The target is a phage tail protein from Acinetobacter: MIQIEGTLPVALKKLDGQTEIKSKKIVMRQMTAIEYLQRQAAIKEGQFIAIADLAIMTRLIDADGNEHEITYDMLGHSSRANLDYLSDKRVELDAKEAAESSELEPK

The starting antibody Fv, with its heavy chain (HC) and light chain (LC) each numbered sequentially, is: VH: QVQLVQSGAEVKKPGASVKVSCKASGYTFTNFSINWMRQAPGQGLEWMGWIYPVDGLITYADKFQGRVTFTLDTSISTAYMELSRLRSDDTAVYYCARDSWDWYVDILEYWGQGTLVTVSS VL: DVVMTQSPLSLPVTLGQPASISCRSSQSLLYGNGEYLLHWYLQKPGQSPQLLIYLASNRASGVPDRFSGSGSGTDFTLKISRVEAEDVGVYYCMQVIQLPFTFGQGTKLEIK

Here is the predicted structure of the unmutated complex.
Amino acid sequence: MIQIEGTLPVALKKLDGQTEIKSKKIVMRQMTAIEYLQRQAAIKEGQFIAIADLAIMTRLIDADGNEHEITYDMLGHSSRANLDYLSDKRVELDAKEAAESSELEPK
Amino acid sequence: QVQLVQSGAEVKKPGASVKVSCKASGYTFTNFSINWMRQAPGQGLEWMGWIYPVDGLITYADKFQGRVTFTLDTSISTAYMELSRLRSDDTAVYYCARDSWDWYVDILEYWGQGTLVTVSS
Amino acid sequence: DVVMTQSPLSLPVTLGQPASISCRSSQSLLYGNGEYLLHWYLQKPGQSPQLLIYLASNRASGVPDRFSGSGSGTDFTLKISRVEAEDVGVYYCMQVIQLPFTFGQGTKLEIK
């Protein structure tokens, strides 16, 4: 259940019925093996794997604290600042996971 | 120095189409939505929808669904609104407006100068 | 759709006197972060609307402190402590809690 929260430089928008979800708040978690395989099956020719990975690993958090899916196209159309930010957050998530694994598993 | 400059006034006949342009400057065009509103003479403001380049999302108010199309030309930082099958009650000033960066809300901070579209027989 | 109802629709005011404009929504505008998703705009004669108050109570940049907004739930008020000649125009409230975004009918403020 290792995760990391963050705040995007540029907001993302999506619709949930008649409600607009606009937020900069995200949570990022590692992909499961199933999610990784599902991403491989869903990726289209010409899409960037790094963007697809970030989309699967990241959820948009609304004002109520509910999590919403971020799609490849949402990230692909977004500012490069968002992609750079999420890439840095992925590195941070990996470091947090490694640190917590070391603490829990003596050698 | 955010600025939205709209195309000039248009006179159209019923049944025609109109395409209003909104050229943006002073900010990163693709990072913000453009909202479209209209105001009939002597009447209040009416929201028509928005287009958001960041995730490719477009929303039209139900009243205009099927008659309005929002497009962008990002190479010239310009948004377009096209309204088809014009009627006399489409006579109005049409506005574009950019939203703000607030993380949970739309705030229409910057407005274009307006474009009068007159539909007359 | 969320219906926004303004009162009065016409507001003649003597220079230097206070003015108050009411806006009522057909449903709560309270958002999950504790903000009310209501904005106020002024449209001066011959001009585009300009933002006055956002999120019910925050003055936009450059707006004089004689303008204030308040309210909660479904009832909101814009107040001008001392009306000046430059305040003439039509005032609109706008909700952004639900699509379609909707405006009140407008309140025309005039100097009498």

Every structure and outcome here comes from computation, and none from a laboratory measurement.

Q: What happens on changing HC serine 33 to threonine?

A: The substitution is expected to hurt. HC Ser33, in CDR-H1, hydrogen bonds to target Lys13. Threonine keeps a hydroxyl but adds a methyl group, which may crowd that contact, although the mutant cannot be placed reliably enough to tell.

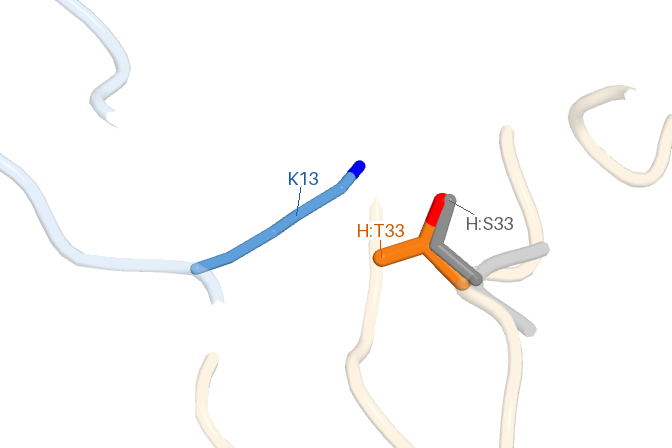
HC serine 33 (gray) to threonine (orange) is shown with target Lys13 (blue), the mutant laid onto the earlier design's pose. Throughout, dashed lines are the polar contacts of just the one model drawn; only those that persist from model to model count as bonds in the text.

Q: How does LC phenylalanine 101 to isoleucine compare with the starting design?

A: It is expected to hurt. LC Phe101, in CDR-L3, only grazes target Glu20, and the mutant has no dependable placement, so the contacts explain little. The ring may instead support the antibody's own loops.

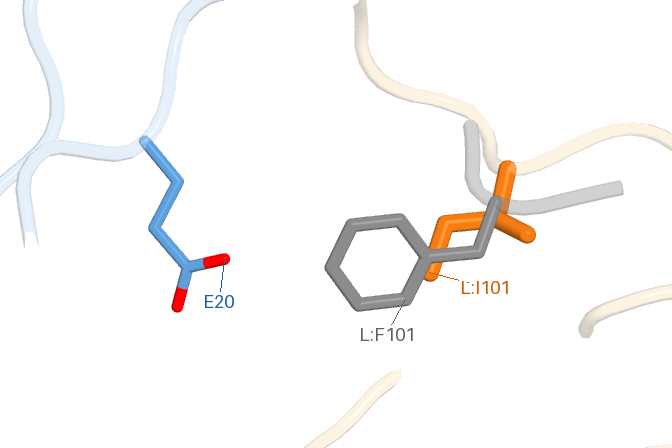
LC phenylalanine 101 to isoleucine is shown with target Glu20.

Q: What about HC leucine 57 to valine?

A: Expect it to hurt. HC Leu57, in CDR-H2, lies against target Lys13, Lys14 and Leu15. Valine is also hydrophobic but may be too short to cover that stretch; how this mutant sits is uncertain.

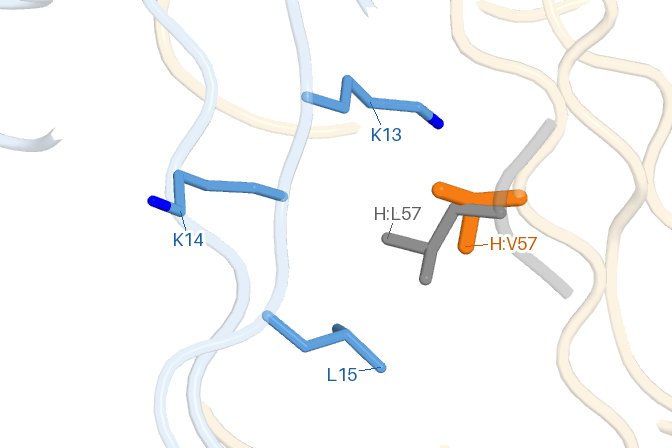
HC leucine 57 to valine appears with target Lys13, Lys14 and Leu15.

Q: In the same loop, what does HC valine 54 to lysine do?

A: This is expected to hurt. HC Val54 rests on target Val10 and Ser78, and its backbone hydrogen bonds to that of Ser78. No trustworthy arrangement emerges for the mutant, perhaps because a long, charged side chain fits poorly here.

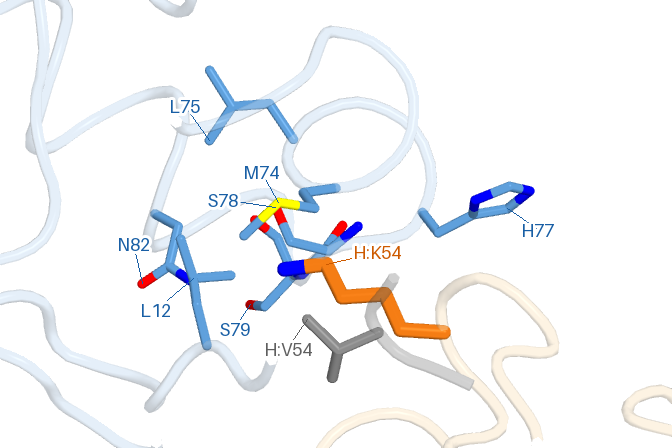
HC valine 54 to lysine is laid onto the earlier design's pose, among target residues including Leu12, Met74 and Ser78.

Q: And HC tyrosine 52 to arginine?

A: Arginine is expected to hurt. HC Tyr52, also in CDR-H2, hydrogen bonds to the backbone of target Ala11 and lies along Ala11, Leu12 and Lys13. The mutant's position is unresolved, but losing the ring and bringing a positive charge near a lysine are both plausible costs.

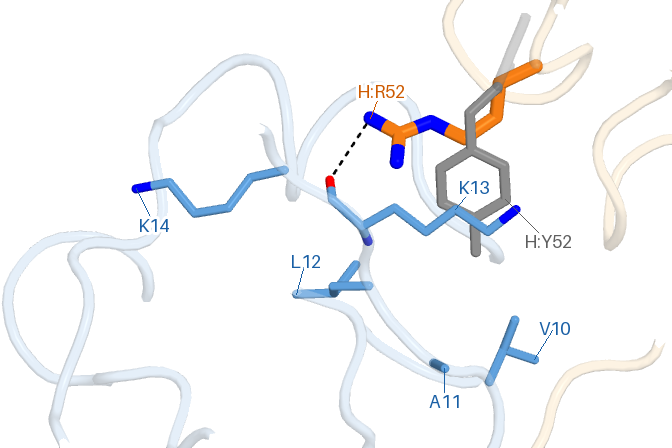
HC tyrosine 52 to arginine is shown with target Val10 through Lys14.

Q: Turning to CDR-H3, what follows from HC tryptophan 103 to aspartate?

A: The substitution is expected to help. The tryptophan leans on target Lys24 and Lys25 and shares a backbone hydrogen bond with target Ser23. Aspartate trades these for a salt bridge to Lys24, suggesting that this basic patch prefers an opposite charge to a large ring. The mutant becomes the running best, and HC Asp103 is carried forward.

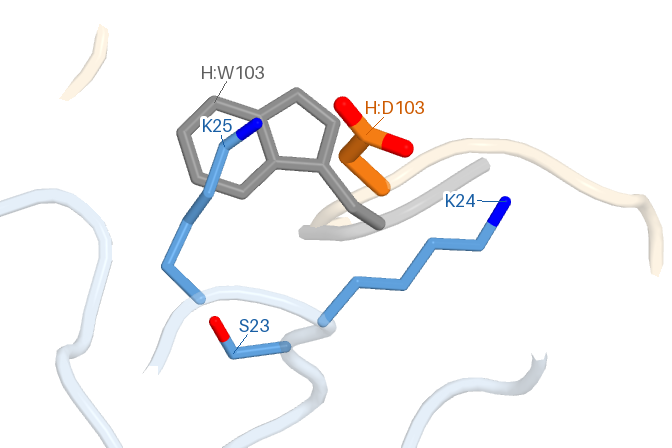
HC tryptophan 103 to aspartate is shown with target Ser23, Lys24 and Lys25.

Q: On that background, how does HC tyrosine 52 to methionine fare?

A: It is expected to hurt. Methionine still touches target Lys13 but gives up Ala11 and Leu12, including the hydrogen bond. CDR-H3 gains contacts with target Lys24 and Lys25, which apparently do not make up for the tyrosine.

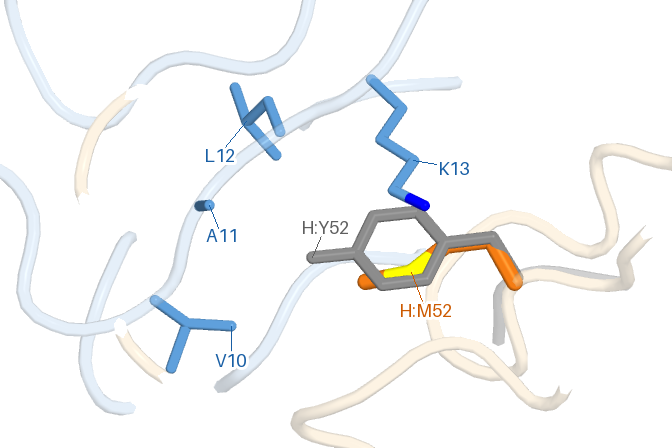
HC tyrosine 52 to methionine appears with target Val10 through Lys13.

Q: What is the effect of HC leucine 57 to glutamine?

A: Glutamine is expected to hurt. It hydrogen bonds to the backbone of target Lys13, but leucine's packing along Lys13 to Leu15 disappears. HC Trp50, Tyr52 and Val54 also lose contacts, so a loosened CDR-H2 may outweigh gains at target Lys25 and Asp64.

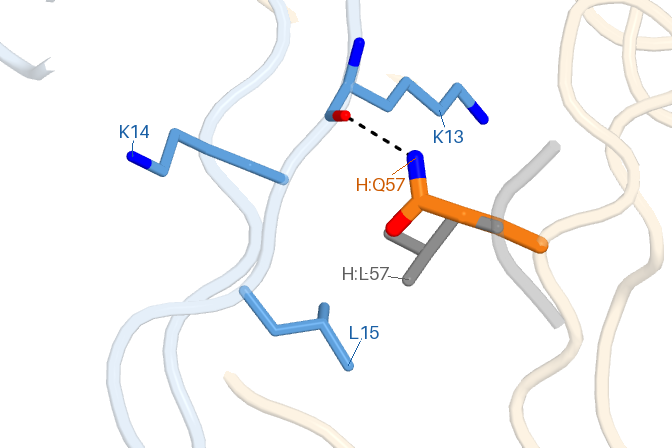
HC leucine 57 to glutamine is shown with target Lys13, Lys14 and Leu15.

Q: What should we expect from HC serine 33 to aspartate?

A: We expect it to hurt. The hydrogen bond to target Lys13 becomes a salt bridge, and HC Tyr104 gains contact with target Lys25. However, HC Tyr52 loses its packing on target Ala11 and Leu12, and HC Val54 leaves target Val10. The new charge pair seems to come at the expense of its neighbours' fit.

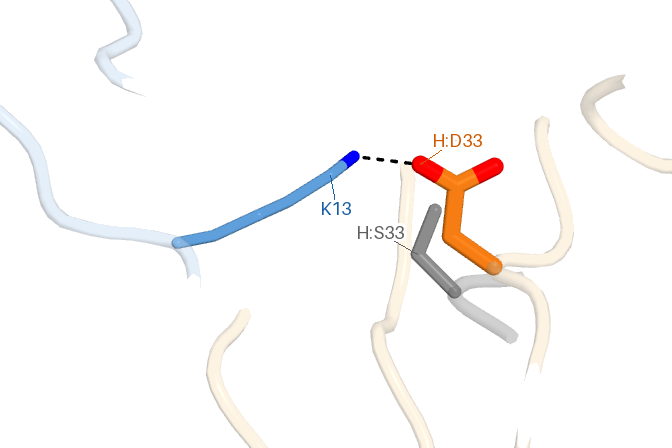
HC serine 33 to aspartate is shown with target Lys13.

Q: Where does HC valine 54 to serine leave the design?

A: It is expected to make little difference, and the running best keeps valine. Serine loses the packing on target Val10 and Ser78 but preserves the backbone hydrogen bond with Ser78. Given the lysine result, compactness may matter more here than hydrophobicity.

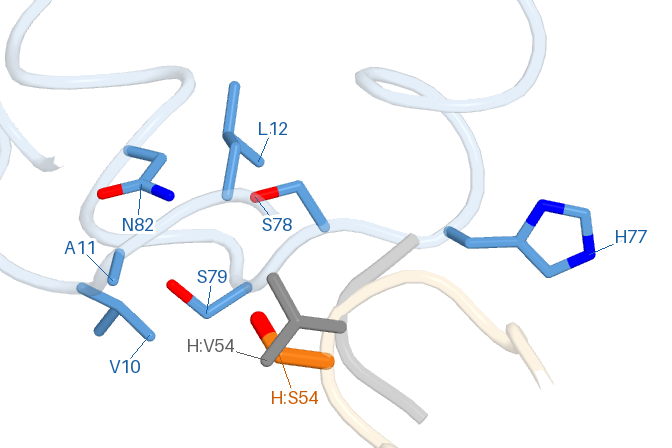
HC valine 54 to serine appears among target residues including Val10 and Ser78.

Q: How about HC tyrosine 52 to asparagine?

A: This is expected to hurt badly. The mutant cannot be positioned with confidence. Asparagine can form hydrogen bonds, but it is probably too short to replace the tyrosine's bond to target Ala11 or its broad contact from Ala11 to Lys13.

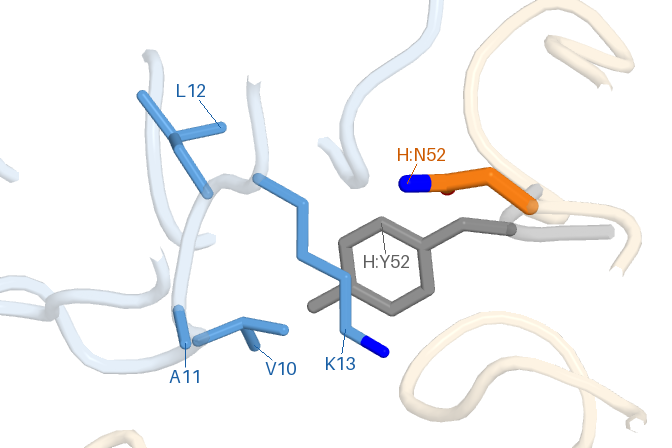
HC tyrosine 52 to asparagine is laid onto the earlier design's pose, beside target Val10 through Lys13.

Q: What does HC tyrosine 52 to glutamate do?

A: It is expected to hurt. Despite its opposite charge, glutamate only brushes target Lys13, and the tyrosine's contacts with Ala11 and Leu12 are gone. HC Val54 and Asp55 lose their hydrogen bonds to the target backbone, while CDR-H3 gains contacts with target Lys25. Shape appears to count for more than charge at this position.

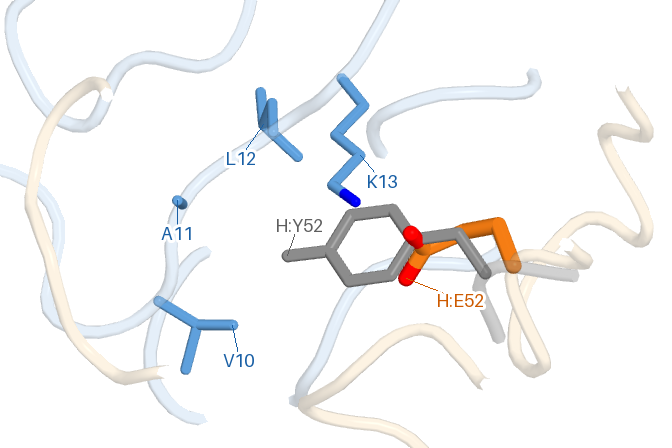
HC tyrosine 52 to glutamate is shown with target Val10 through Lys13.

Q: Back in CDR-H1, what comes of HC asparagine 31 to tryptophan?

A: Tryptophan is expected to help. It keeps the asparagine's contact with target Val10 and also reaches Ala81, in a target helix. Covering more nonpolar surface likely explains the gain, even though HC Trp50 loses touch with target Leu15. HC Trp31 joins Asp103 in the running best.

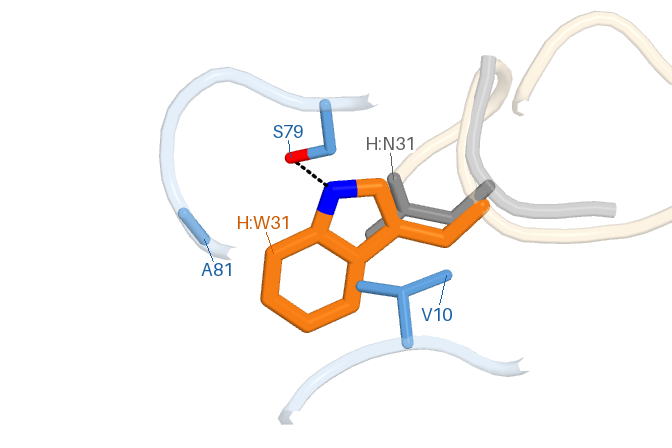
HC asparagine 31 to tryptophan is shown with target Val10, Ser79 and Ala81.

Q: What happens with HC aspartate 106 to tyrosine?

A: The substitution is expected to hurt severely. HC Asp106, in CDR-H3, forms salt bridges with target Lys13 and Lys22, though it also sits near the like charge of target Glu20. The mutant yields no reliable complex. Presumably the lost charge pairing, or the added bulk, costs far more than any relief from repulsion is worth.

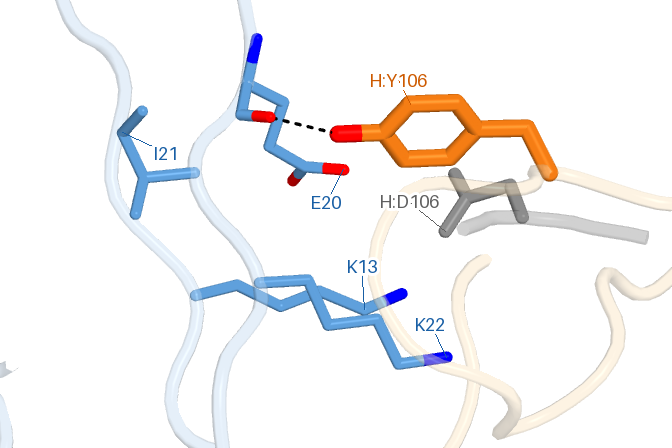
HC aspartate 106 to tyrosine appears with target Lys13, Glu20, Ile21 and Lys22.

Q: And HC leucine 57 to aspartate?

A: Expect this to hurt a great deal. The leucine lies along target Lys13, Lys14 and Leu15, whereas the mutant's placement is in doubt. Lysines have long hydrocarbon stems, and the valine, glutamine and aspartate results together suggest that this spot calls for nonpolar reach.

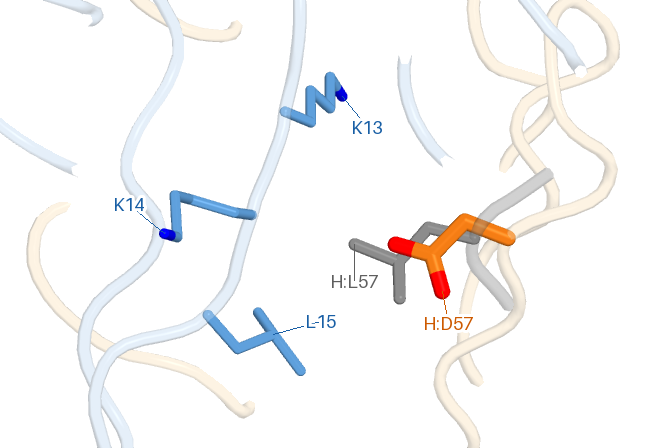
HC leucine 57 to aspartate is laid onto the earlier design's pose, beside target Lys13, Lys14 and Leu15.

Q: How does HC tryptophan 101 to aspartate fare?

A: It is expected to help. This CDR-H3 tryptophan rests against target Lys24 and hydrogen bonds to it through the antibody backbone. Aspartate makes a salt bridge to Lys24 instead, which again seems to suit the basic patch. HC Asp103 gains packing and a backbone hydrogen bond with that lysine, and HC Trp50 regains target Leu15, while HC Asp55 stops packing on target Lys13. The running best now carries HC Asp101 too.

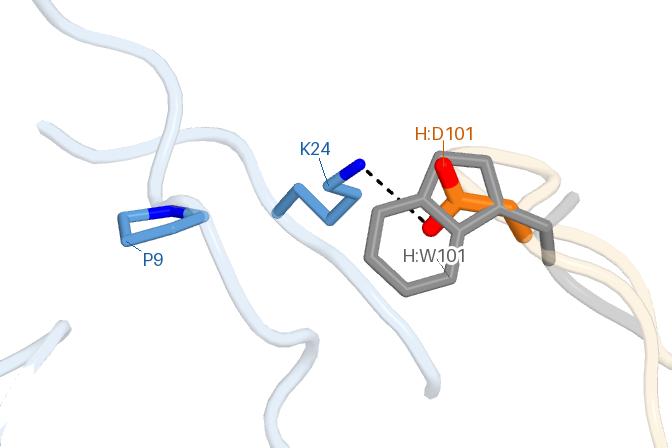
HC tryptophan 101 to aspartate is shown with target Pro9 and Lys24.

Q: Further along that loop, what about HC tyrosine 104 to serine?

A: Serine is expected to hurt. The tyrosine spreads across target Ser23, Lys25, Asp62 and Ala63, whereas serine makes only glancing contact with target Lys22. HC Asp103 also loses its packing on target Lys24, so the ring may both cover surface and steady the loop.

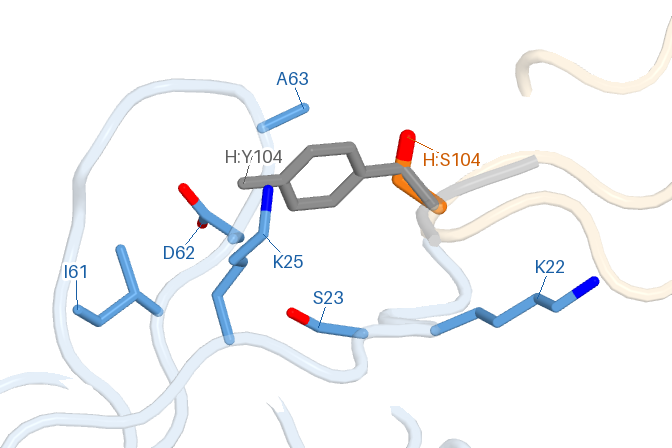
HC tyrosine 104 to serine appears among target residues including Lys22, Ser23, Lys25, Asp62 and Ala63.

Q: What is the effect of LC leucine 99 to tyrosine?

A: It is expected to hurt. LC Leu99, in CDR-L3, touches target Gln18 and Glu20 and shares a backbone hydrogen bond with Gln18. Tyrosine keeps all this, reaches target Leu15 and hydrogen bonds to Glu20. Elsewhere HC Val54 and Asp55 gain contacts, but HC Trp31 loses a hydrogen bond to target Ser79, and HC Trp50 and Tyr52 lose packing on target Glu20 and Leu12, respectively. The larger ring may shift the heavy chain's fit, though these mixed changes do not clearly explain the result.

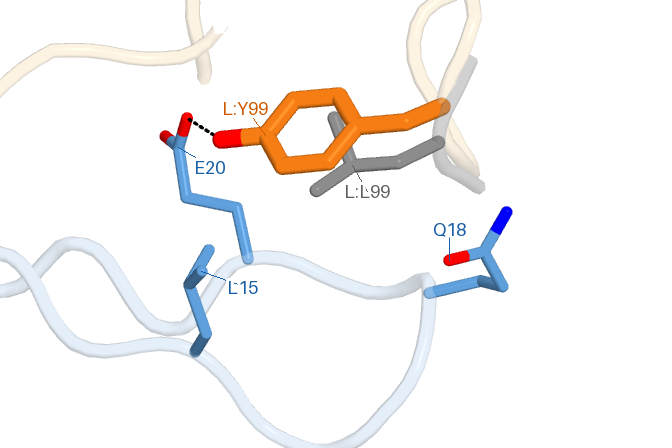
LC leucine 99 to tyrosine is shown with target Leu15, Gln18 and Glu20.

The best design overall combines HC asparagine 31 to tryptophan, HC tryptophan 101 to aspartate and HC tryptophan 103 to aspartate. It is predicted to be far better than the start, with moderate confidence in its modelled interface.

Its sequence is: VH: QVQLVQSGAEVKKPGASVKVSCKASGYTFTWFSINWMRQAPGQGLEWMGWIYPVDGLITYADKFQGRVTFTLDTSISTAYMELSRLRSDDTAVYYCARDSDDDYVDILEYWGQGTLVTVSS VL: DVVMTQSPLSLPVTLGQPASISCRSSQSLLYGNGEYLLHWYLQKPGQSPQLLIYLASNRASGVPDRFSGSGSGTDFTLKISRVEAEDVGVYYCMQVIQLPFTFGQGTKLEIK

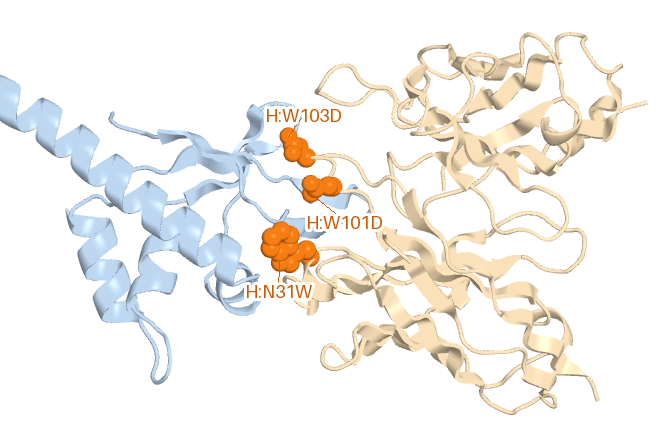
The whole final complex is shown with the target in pale blue, the binder in pale orange and the side chains that differ from the start as orange spheres.

What, then, does this target want from a binder? The predictions favor an acidic CDR-H3 facing its lysines. In the final model, HC Asp99 pairs with target Lys13 and Lys22, HC Asp106 with Lys13, HC Asp101 with Lys24, and HC Asp103 with Lys25.

Around those charges, they favor side chains that cover surface: HC Trp31 over target Val10 and Ala81, HC Tyr52 along target Ala11 to Lys13, HC Leu57 along target Lys13 to Leu15, and HC Tyr104 across target Ser23, Lys25, Asp62 and Ala63. Small residues suit HC position 33, where serine is preferred, and HC position 54, where valine and serine do about equally well. LC Leu99 and Phe101 each fare better than the alternative tried.

The predictions argue against replacing HC Tyr52, shortening HC Leu57 or making it polar, shrinking HC Tyr104, putting lysine at HC position 54, or trading HC Asp106 for a neutral ring. Nor do they favor an acid beside every target lysine: acids are expected to help at HC positions 101 and 103, but to hurt at 33, 52 and 57, where close fit appears to matter more.